User: The target is dihydrofolate reductase from the Terrabacteria group.

Target sequence: MLSIIVAFDQNRLIGKDNKMPWHFKEDLRYFKEVTIGHKVVMGRKTFESIVSYIGGPLPERDNIVLSRNLFPNDEVESFKSIDDFLNVYKDHDEEVFIIGGKTIYEQLLPFAKRLYITHIEQEYEGDTYFPNVNYDQYIKLNERQSGVLRFCVYERRIKDEQ

Starting nanobody: QVQLVESGGGVVQPGRSLRLSCAASGFTISDSAMGWYRQAPGKQRELVASIRAKGGKKNYADSVKGRFTISRDNSKNTMYLQMNSLKPEDTAVYYCARIDEIRVFLGNGPLYWGQGTQVTVSS

The predicted pose of the binder on its target:
């Protein structure tokens, strides 16, 4: 099944100049704890940023990269389209985490069964936002508050019998 | 509490060697991906070397390949950077870091930085 994991502020800001405008150690730890040992899927720009920063894919996770252009990296699985990725992973038995960026979130949000959202109860300045979420379509499974961070897990409602 | 303490820096002549140490506490170093970074005056912090938890796969910046070796001693909970054939260009403050606690929208480096250890290569 597909899940999103994301942290955003009160206005759904996720970035400024390709960086997070905040640094919350507890959120970074949470991201690792939730995603470790699972498959993670991301856009090419996000993957290249990770590689430039740590010298390779996210450790201890199977990295999957979505890129319409040729992606010559044999360390990770890749797909040229959202549809090709969905044909393999939409109904996958194990949880696959969508980790960004903005375009990937926008394209895959309709297919995500769970949303792991770190709500940052502050406002920041930036240029990159998570798409609108219709929370009426979801059930809140759990919530934990820690300072300005509210860690929520939402699950998509089963549609009525029609 | 996670803590990383770098040591072993100093002033050396070109062509000489240094070994940096990174003592870890608050976690088991063998369970984490670890890295060495450096920052020269007026420059951004850059990755020098990394080592994966599982399998111990190592990665090096092109500028240090063949001269630097990353390693760890799990019994001492300590990571090392062996720096051979040092050049003036290697002059920087060196930092160790845990690199498996990062987010996707990254301008934020690895979660924990120590105060670093100065390496100066000069004649």
């Amino acid at each position: 099944m597909l899940s999103i994991i994301v942290a955003f502020d009160q206005n759904r800001l996720i970035g400024k100049d390709n960086k997070m405008p905040w640094h919350f150690k507890e959120d970074l730890r949470y991201f690792k704890e939730v995603t470790i040992g699972h498959k993670v899927v991301m856009g090419r720009k996000t993957f290249e940023s990770i590689v430039s920063y740590i010298g390779g894919p996210l450790p201890e996770r199977d990295n999957i990269v979505l890129s319409r252009n040729l992606f010559p990296n044999d360390e990770v699985e890749s797909f040229k389209s959202i549809d090709d990725f969905l044909n393999v992973y939409k109904d996958h038995d194990e949880e696959v985490f969508i980790i960004g960026g903005k375009t990937i979130y926008e394209q895959l949000l309709p297919f995500a069964k769970r949303l792991y959202i770190t709500h940052i109860e502050q406002e920041y300045e930036g240029d990159t936002y998570f798409p609108n979420v219709n929370y009426d379509q979801y059930i809140k499974l759990n919530e934990r508050q820690s300072g300005v961070l509210r860690f929520c897990v939402y699950e998509r409602r089963i549609k009525d019998e029609q | 509490q996670v803590q990383l303490v770098e040591s072993g820096g100093g002033v050396v002549q070109p062509g000489r060697s240094l070994r940096l140490s990174c003592a870890a506490s608050g976690f088991t170093i063998s369970d984490s991906a670890m890295g060495w970074y450096r920052q020269a005056p007026g420059k951004q912090r850059e990755l020098v070397a990394s080592i994966r938890a599982k399998g111990g796969k190592k990665n090096y910046a092109d500028s240090v390949k063949g001269r630097f070796t990353i390693s760890r001693d799990n019994s001492k909970n300590t990571m090392y950077l062996q720096m051979n054939s040092l050049k003036p260009e290697d002059t920087a403050v060196y930092y160790c870091a845990r690199i498996d606690e990062i987010r996707v929208f990254l301008g934020n480096g690895p979660l924990y930085w120590g105060q670093g250890t100065q390496v100066t290569v000069s004649s």

Model: Every structure and binding outcome here is a prediction, and none has been measured.

User: What does I102L do in the binder's CDR3?

Model: Predicted binding is reduced. I102 rests against target I54 and L58, whereas the leucine mutant has no reliable pose. Both side chains are hydrophobic and equal in size, so branching may matter in this setting.

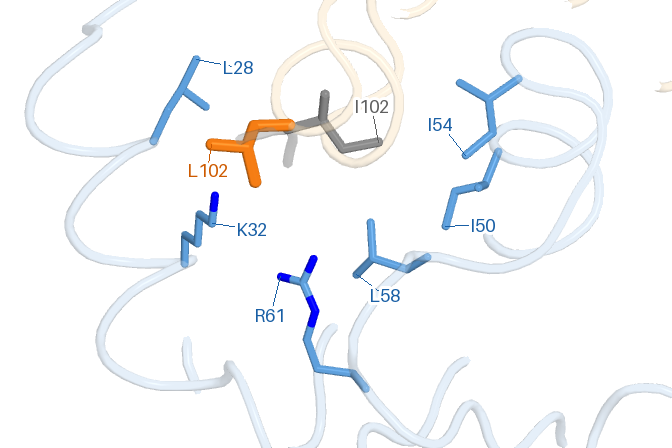
I102L near target I54 and L58, with the old side chain gray, the new one orange and target residues blue. The close-ups each come from a single predicted structure, whose polar contacts are dashed; the text follows the consensus of the predictions, so the two can differ.

User: And G107Q, in the same loop?

Model: It comes out behind in the prediction. The G107 backbone hydrogen-bonds to target Y53, and with glutamine the binder's placement is uncertain. The loop may need glycine's flexibility.

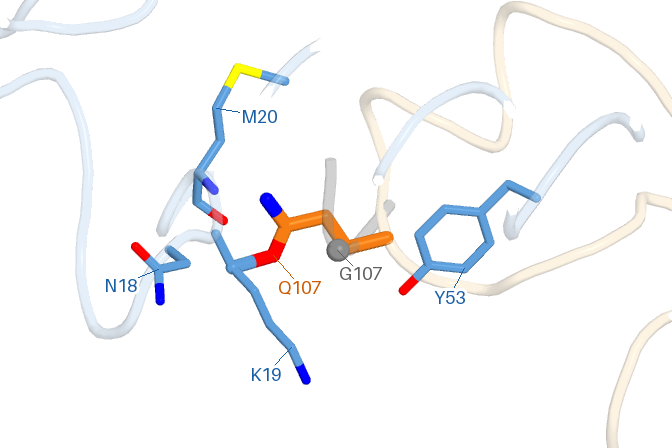
G107Q beside target N18, K19, M20 and Y53.

User: What about L111D, late in CDR3?

Model: Predicted affinity decreases. L111 lies against target K25 and L28, and no dependable pose emerges for the mutant. Aspartate probably substitutes poorly for that nonpolar contact, even near a lysine.

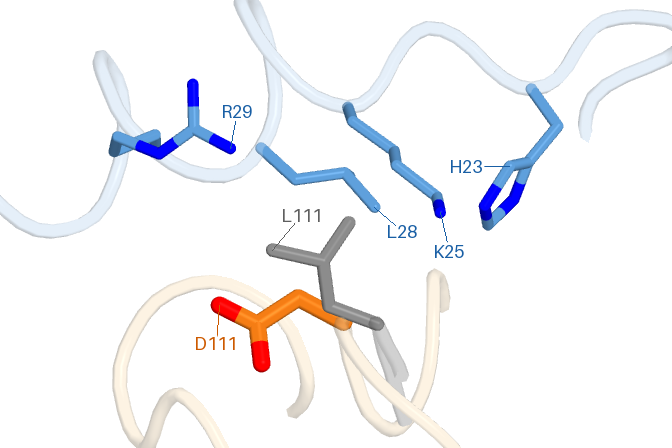
L111D overlaid on the earlier pose, near target K25 and L28.

User: How does S50Q in CDR2 fare?

Model: It underperforms in silico. S50 only grazes target I54, and the mutant cannot be placed with confidence. Glutamine may be too long, though such slight contact explains little.

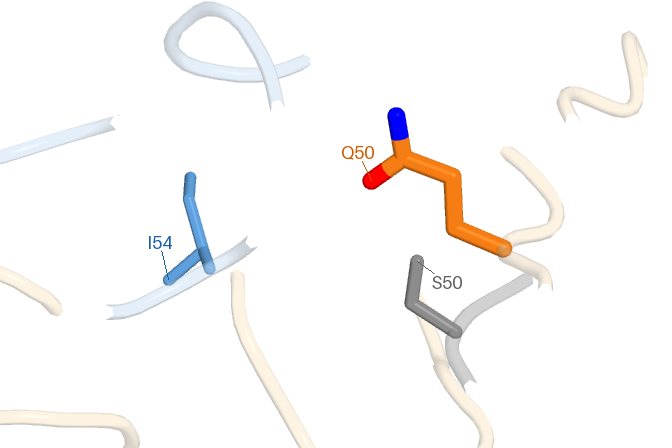
S50Q next to target I54.

User: Back in CDR3, what does N108G do?

Model: Predicted binding is weaker. Glycine removes the side chain that meets target H23, and the pose becomes uncertain. Lost contact or a looser loop could be responsible.

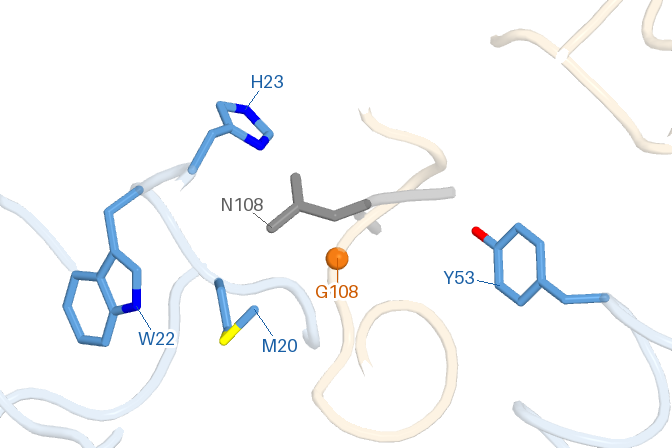
N108G with target M20, W22, H23 and Y53.

User: And its neighbor, G109R?

Model: This mutant falls behind in the prediction. G109 hydrogen-bonds through its backbone to target Y53. Arginine yields no clear binding arrangement, perhaps because its bulk prevents that close approach.

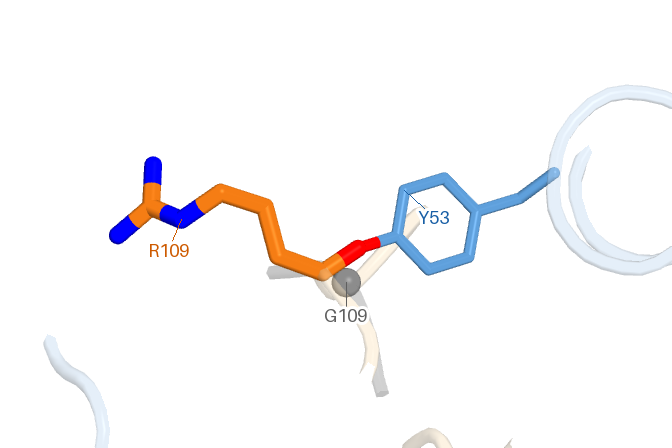
G109R beside target Y53.

User: What if position 108 takes a ring, with N108H?

Model: Predicted binding is reduced, so the starting design remains the parent. Asparagine's contact with target H23 gives way to an unreliable pose. Since glycine also loses, asparagine's particular size and polarity may suit this spot.

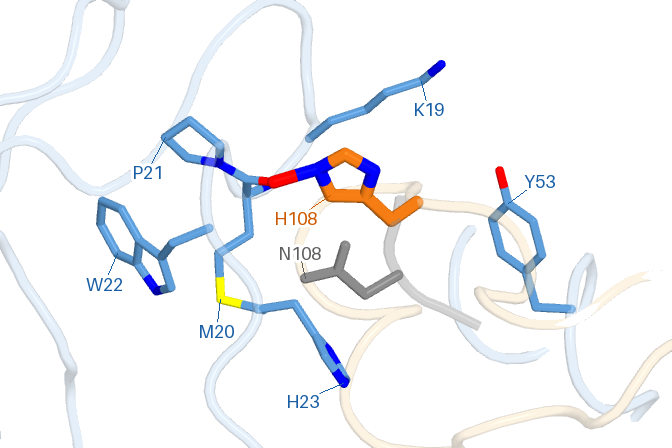
N108H near target K19, M20, W22 and H23.

User: What happens with F105V, in the middle of CDR3?

Model: Predicted binding is improved, and this mutant becomes the parent. F105 contacts target I14, N18, M20 and G101, with a backbone hydrogen bond to M20. The pose shifts, and V105 instead sits against target I50, L58 and I99, a hydrophobic patch that may suit a compact side chain.

Binder E101 gains contact with target P59, and binder I102 with target L28 and F31. Binder A33 and D100 lose their packing against target P59 and K32 respectively, and binder K57 loses its salt bridge to target E75.

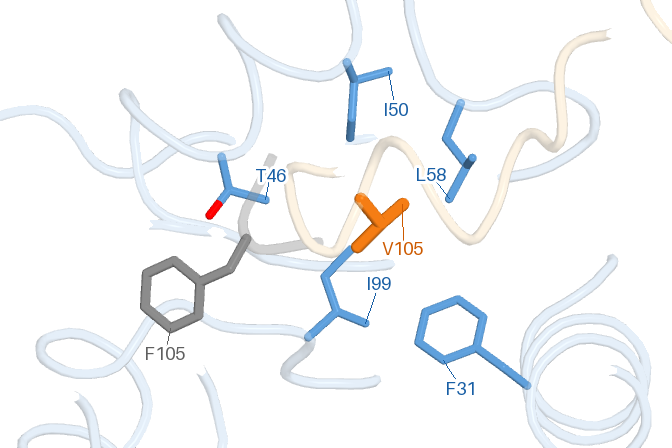
F105V near target I50, L58 and I99, with the old binder overlaid on the new pose.

User: On that parent, how does G107Y do?

Model: Predicted affinity decreases sharply. G107 now just brushes target N18, K19, S49 and Y53, and tyrosine leaves the binder without a convincing pose. As with glutamine, a side chain may disturb the loop's shape.

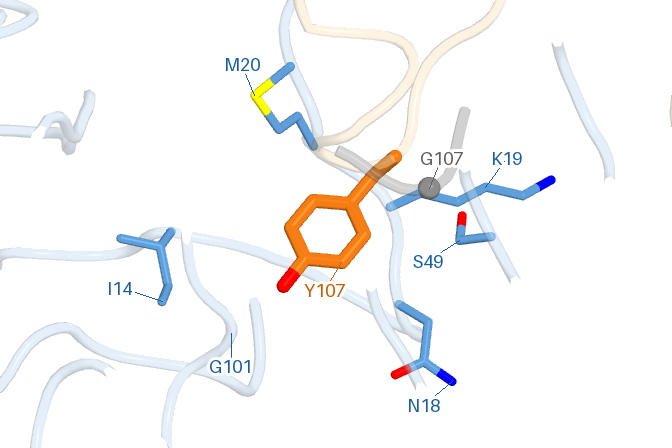
G107Y among target N18, K19, M20 and S49.

User: And R52K in CDR2?

Model: It comes out far behind in the prediction. R52 hydrogen-bonds to the backbone of target P57 and leans on P59. The lysine mutant has no trustworthy pose, so keeping the positive charge is apparently not enough.

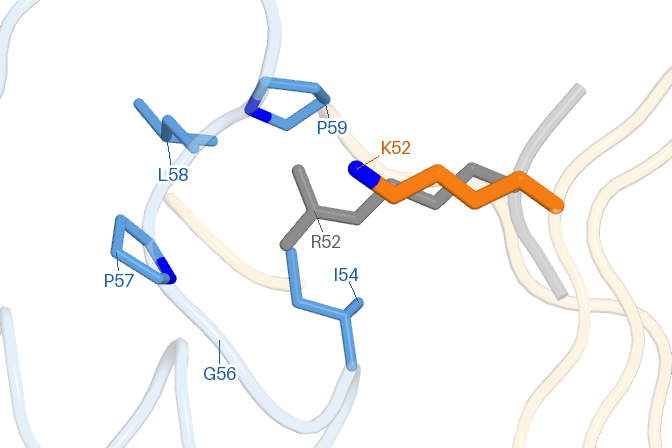
R52K beside target P57, L58 and P59.

User: What about V104I in CDR3?

Model: Predicted binding is much weaker. V104 nestles against I50, Y53 and I54 on a target helix. With isoleucine the placement is uncertain, suggesting little room for an extra carbon.

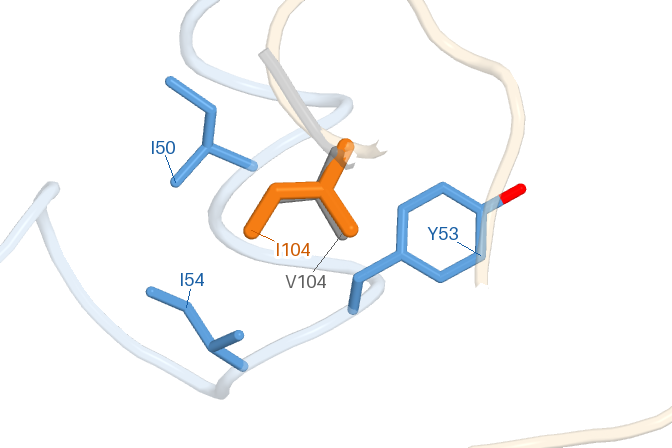
V104I with target I50, Y53 and I54.

User: What does A33L do in CDR1?

Model: Predicted affinity increases greatly, and A33L joins F105V in the parent. Alanine has no consistent target contact, while leucine reaches target I54, plausibly filling a hydrophobic gap. Binder S50 also settles against I54, binder N59 hydrogen-bonds to the target G55 backbone, and binder E101 meets target K32.

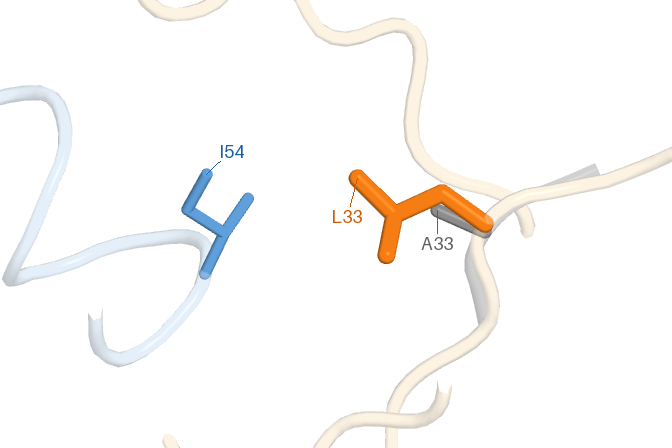
A33L next to target I54.

User: How does I102L fare on this parent?

Model: It outperforms the parent in silico and is kept. Here I102 touches target L28, F31 and K32, while leucine touches D27, L28 and F31. Binder D100 gains contact with target L28, binder V105 with target F31, and the binder V104 backbone hydrogen-bonds to target S49. Binder E101 leaves target P59, and binder L106 loses its backbone hydrogen bond to target M20.

The same mutation loses in the starting design, where this position faces target I54 and L58. The change of surroundings probably explains the reversal.

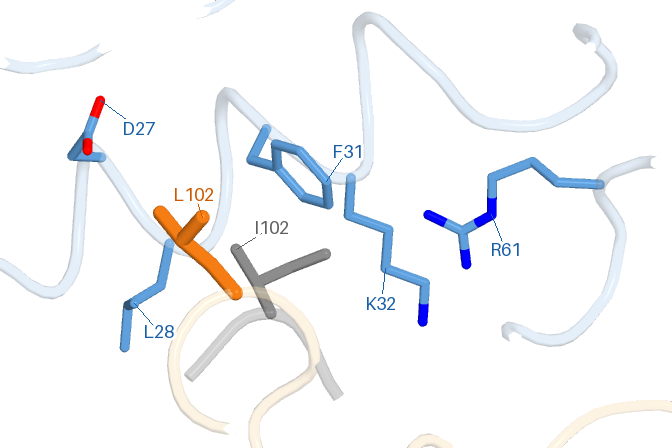
I102L beside target D27, L28, F31 and K32.

User: And R52S in CDR2?

Model: Predicted binding is stronger, so this mutation is carried forward. Serine keeps the contact with target P59 but gives up the hydrogen bond to P57. The binder D31 backbone now bonds to target K32, and binder K57 regains its salt bridge to target E75, while binder N59 loses its bond to target G55. Given the result with lysine, a small side chain may let the neighboring residues settle in a way that a long one cannot.

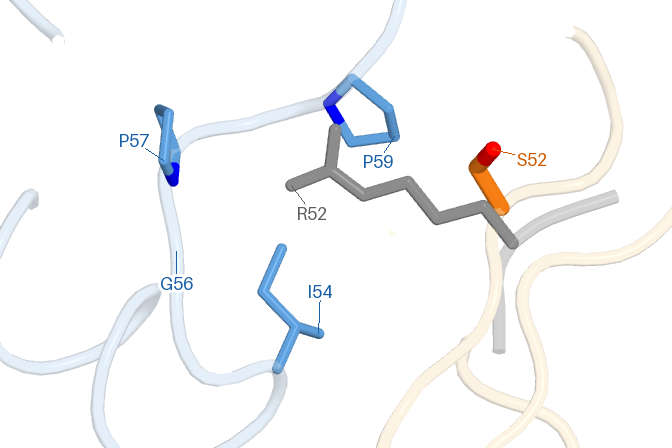
R52S near target I54, G56, P57 and P59.

User: What about I99R, early in the binder's CDR3?

Model: It underperforms badly in silico. Binder I99 presses against target I54, and the arginine mutant has no reliable pose. A long, charged side chain is probably a poor match for this hydrophobic cluster.

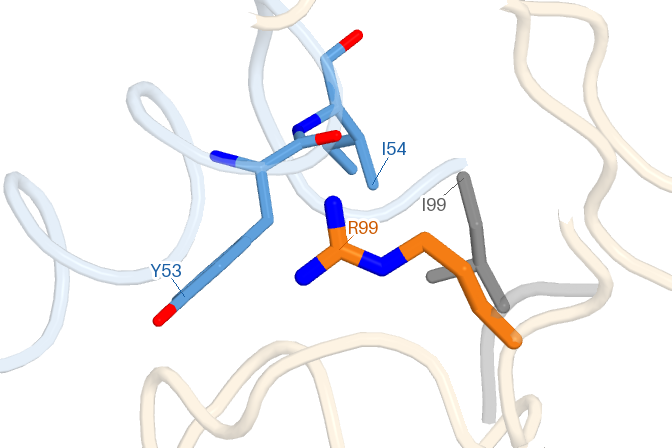
I99R overlaid on the earlier pose, near target Y53 and I54.

User: How does G107D in CDR3 do?

Model: Predicted binding is reduced, and the parent stays. The G107 backbone hydrogen-bonds to target K19. Aspartate keeps that bond, adds backbone and side-chain hydrogen bonds to target S49 and Y53, and rests against S49. These contacts do not explain the loss, though loop strain or the cost of burying a charge might.

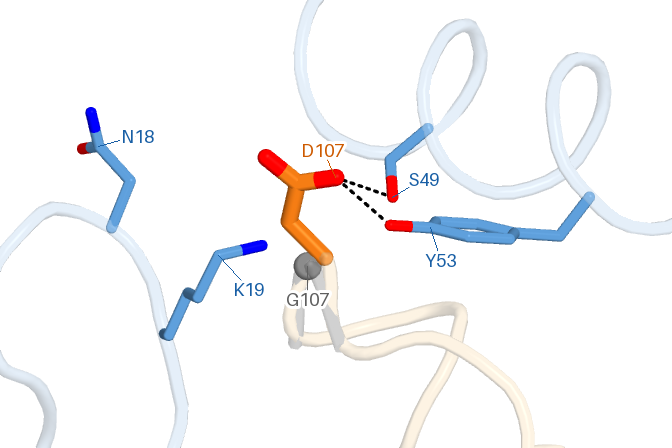
G107D with target N18, K19, S49 and Y53.

User: Which design ranks highest overall?

Model: A33L+R52S+I102L+F105V comes out far ahead of the start in the prediction, with a confidently modelled interface.

Its sequence: QVQLVESGGGVVQPGRSLRLSCAASGFTISDSLMGWYRQAPGKQRELVASISAKGGKKNYADSVKGRFTISRDNSKNTMYLQMNSLKPEDTAVYYCARIDELRVVLGNGPLYWGQGTQVTVSS

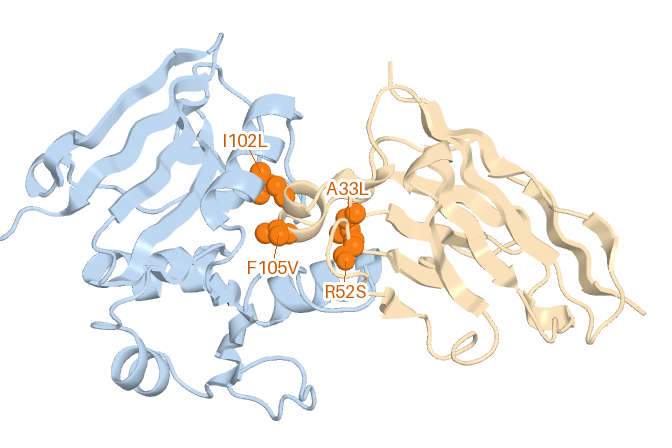
The whole final complex, with the target pale blue, the binder pale orange and the side chains of A33L+R52S+I102L+F105V as orange spheres.

User: What does this target want from a binder?

Model: The predictions favor closely fitted aliphatic side chains on two neighboring surfaces. Binder L33, L47 and I99 gather around target I54, with binder V104 against target I50 and Y53. Binder L102 covers target L28 and F31, while binder V105 reaches target F31, I50, L58 and I99.

Around that core, they favor a small serine at binder position 52 beside target P59, glycine at 107 and asparagine at 108. Binder Y37, S50 and N59 hydrogen-bond to the target backbone at Y53 or I54, and binder K57 and E101 form salt bridges with target E75 and R61 respectively.

They disfavor charged replacements for binder I99 or L111, lysine at 52, and added bulk at 50, 104, 107 or 109. Extra hydrogen bonds do not guarantee stronger predicted binding, and a preference seen in one pose can reverse in another.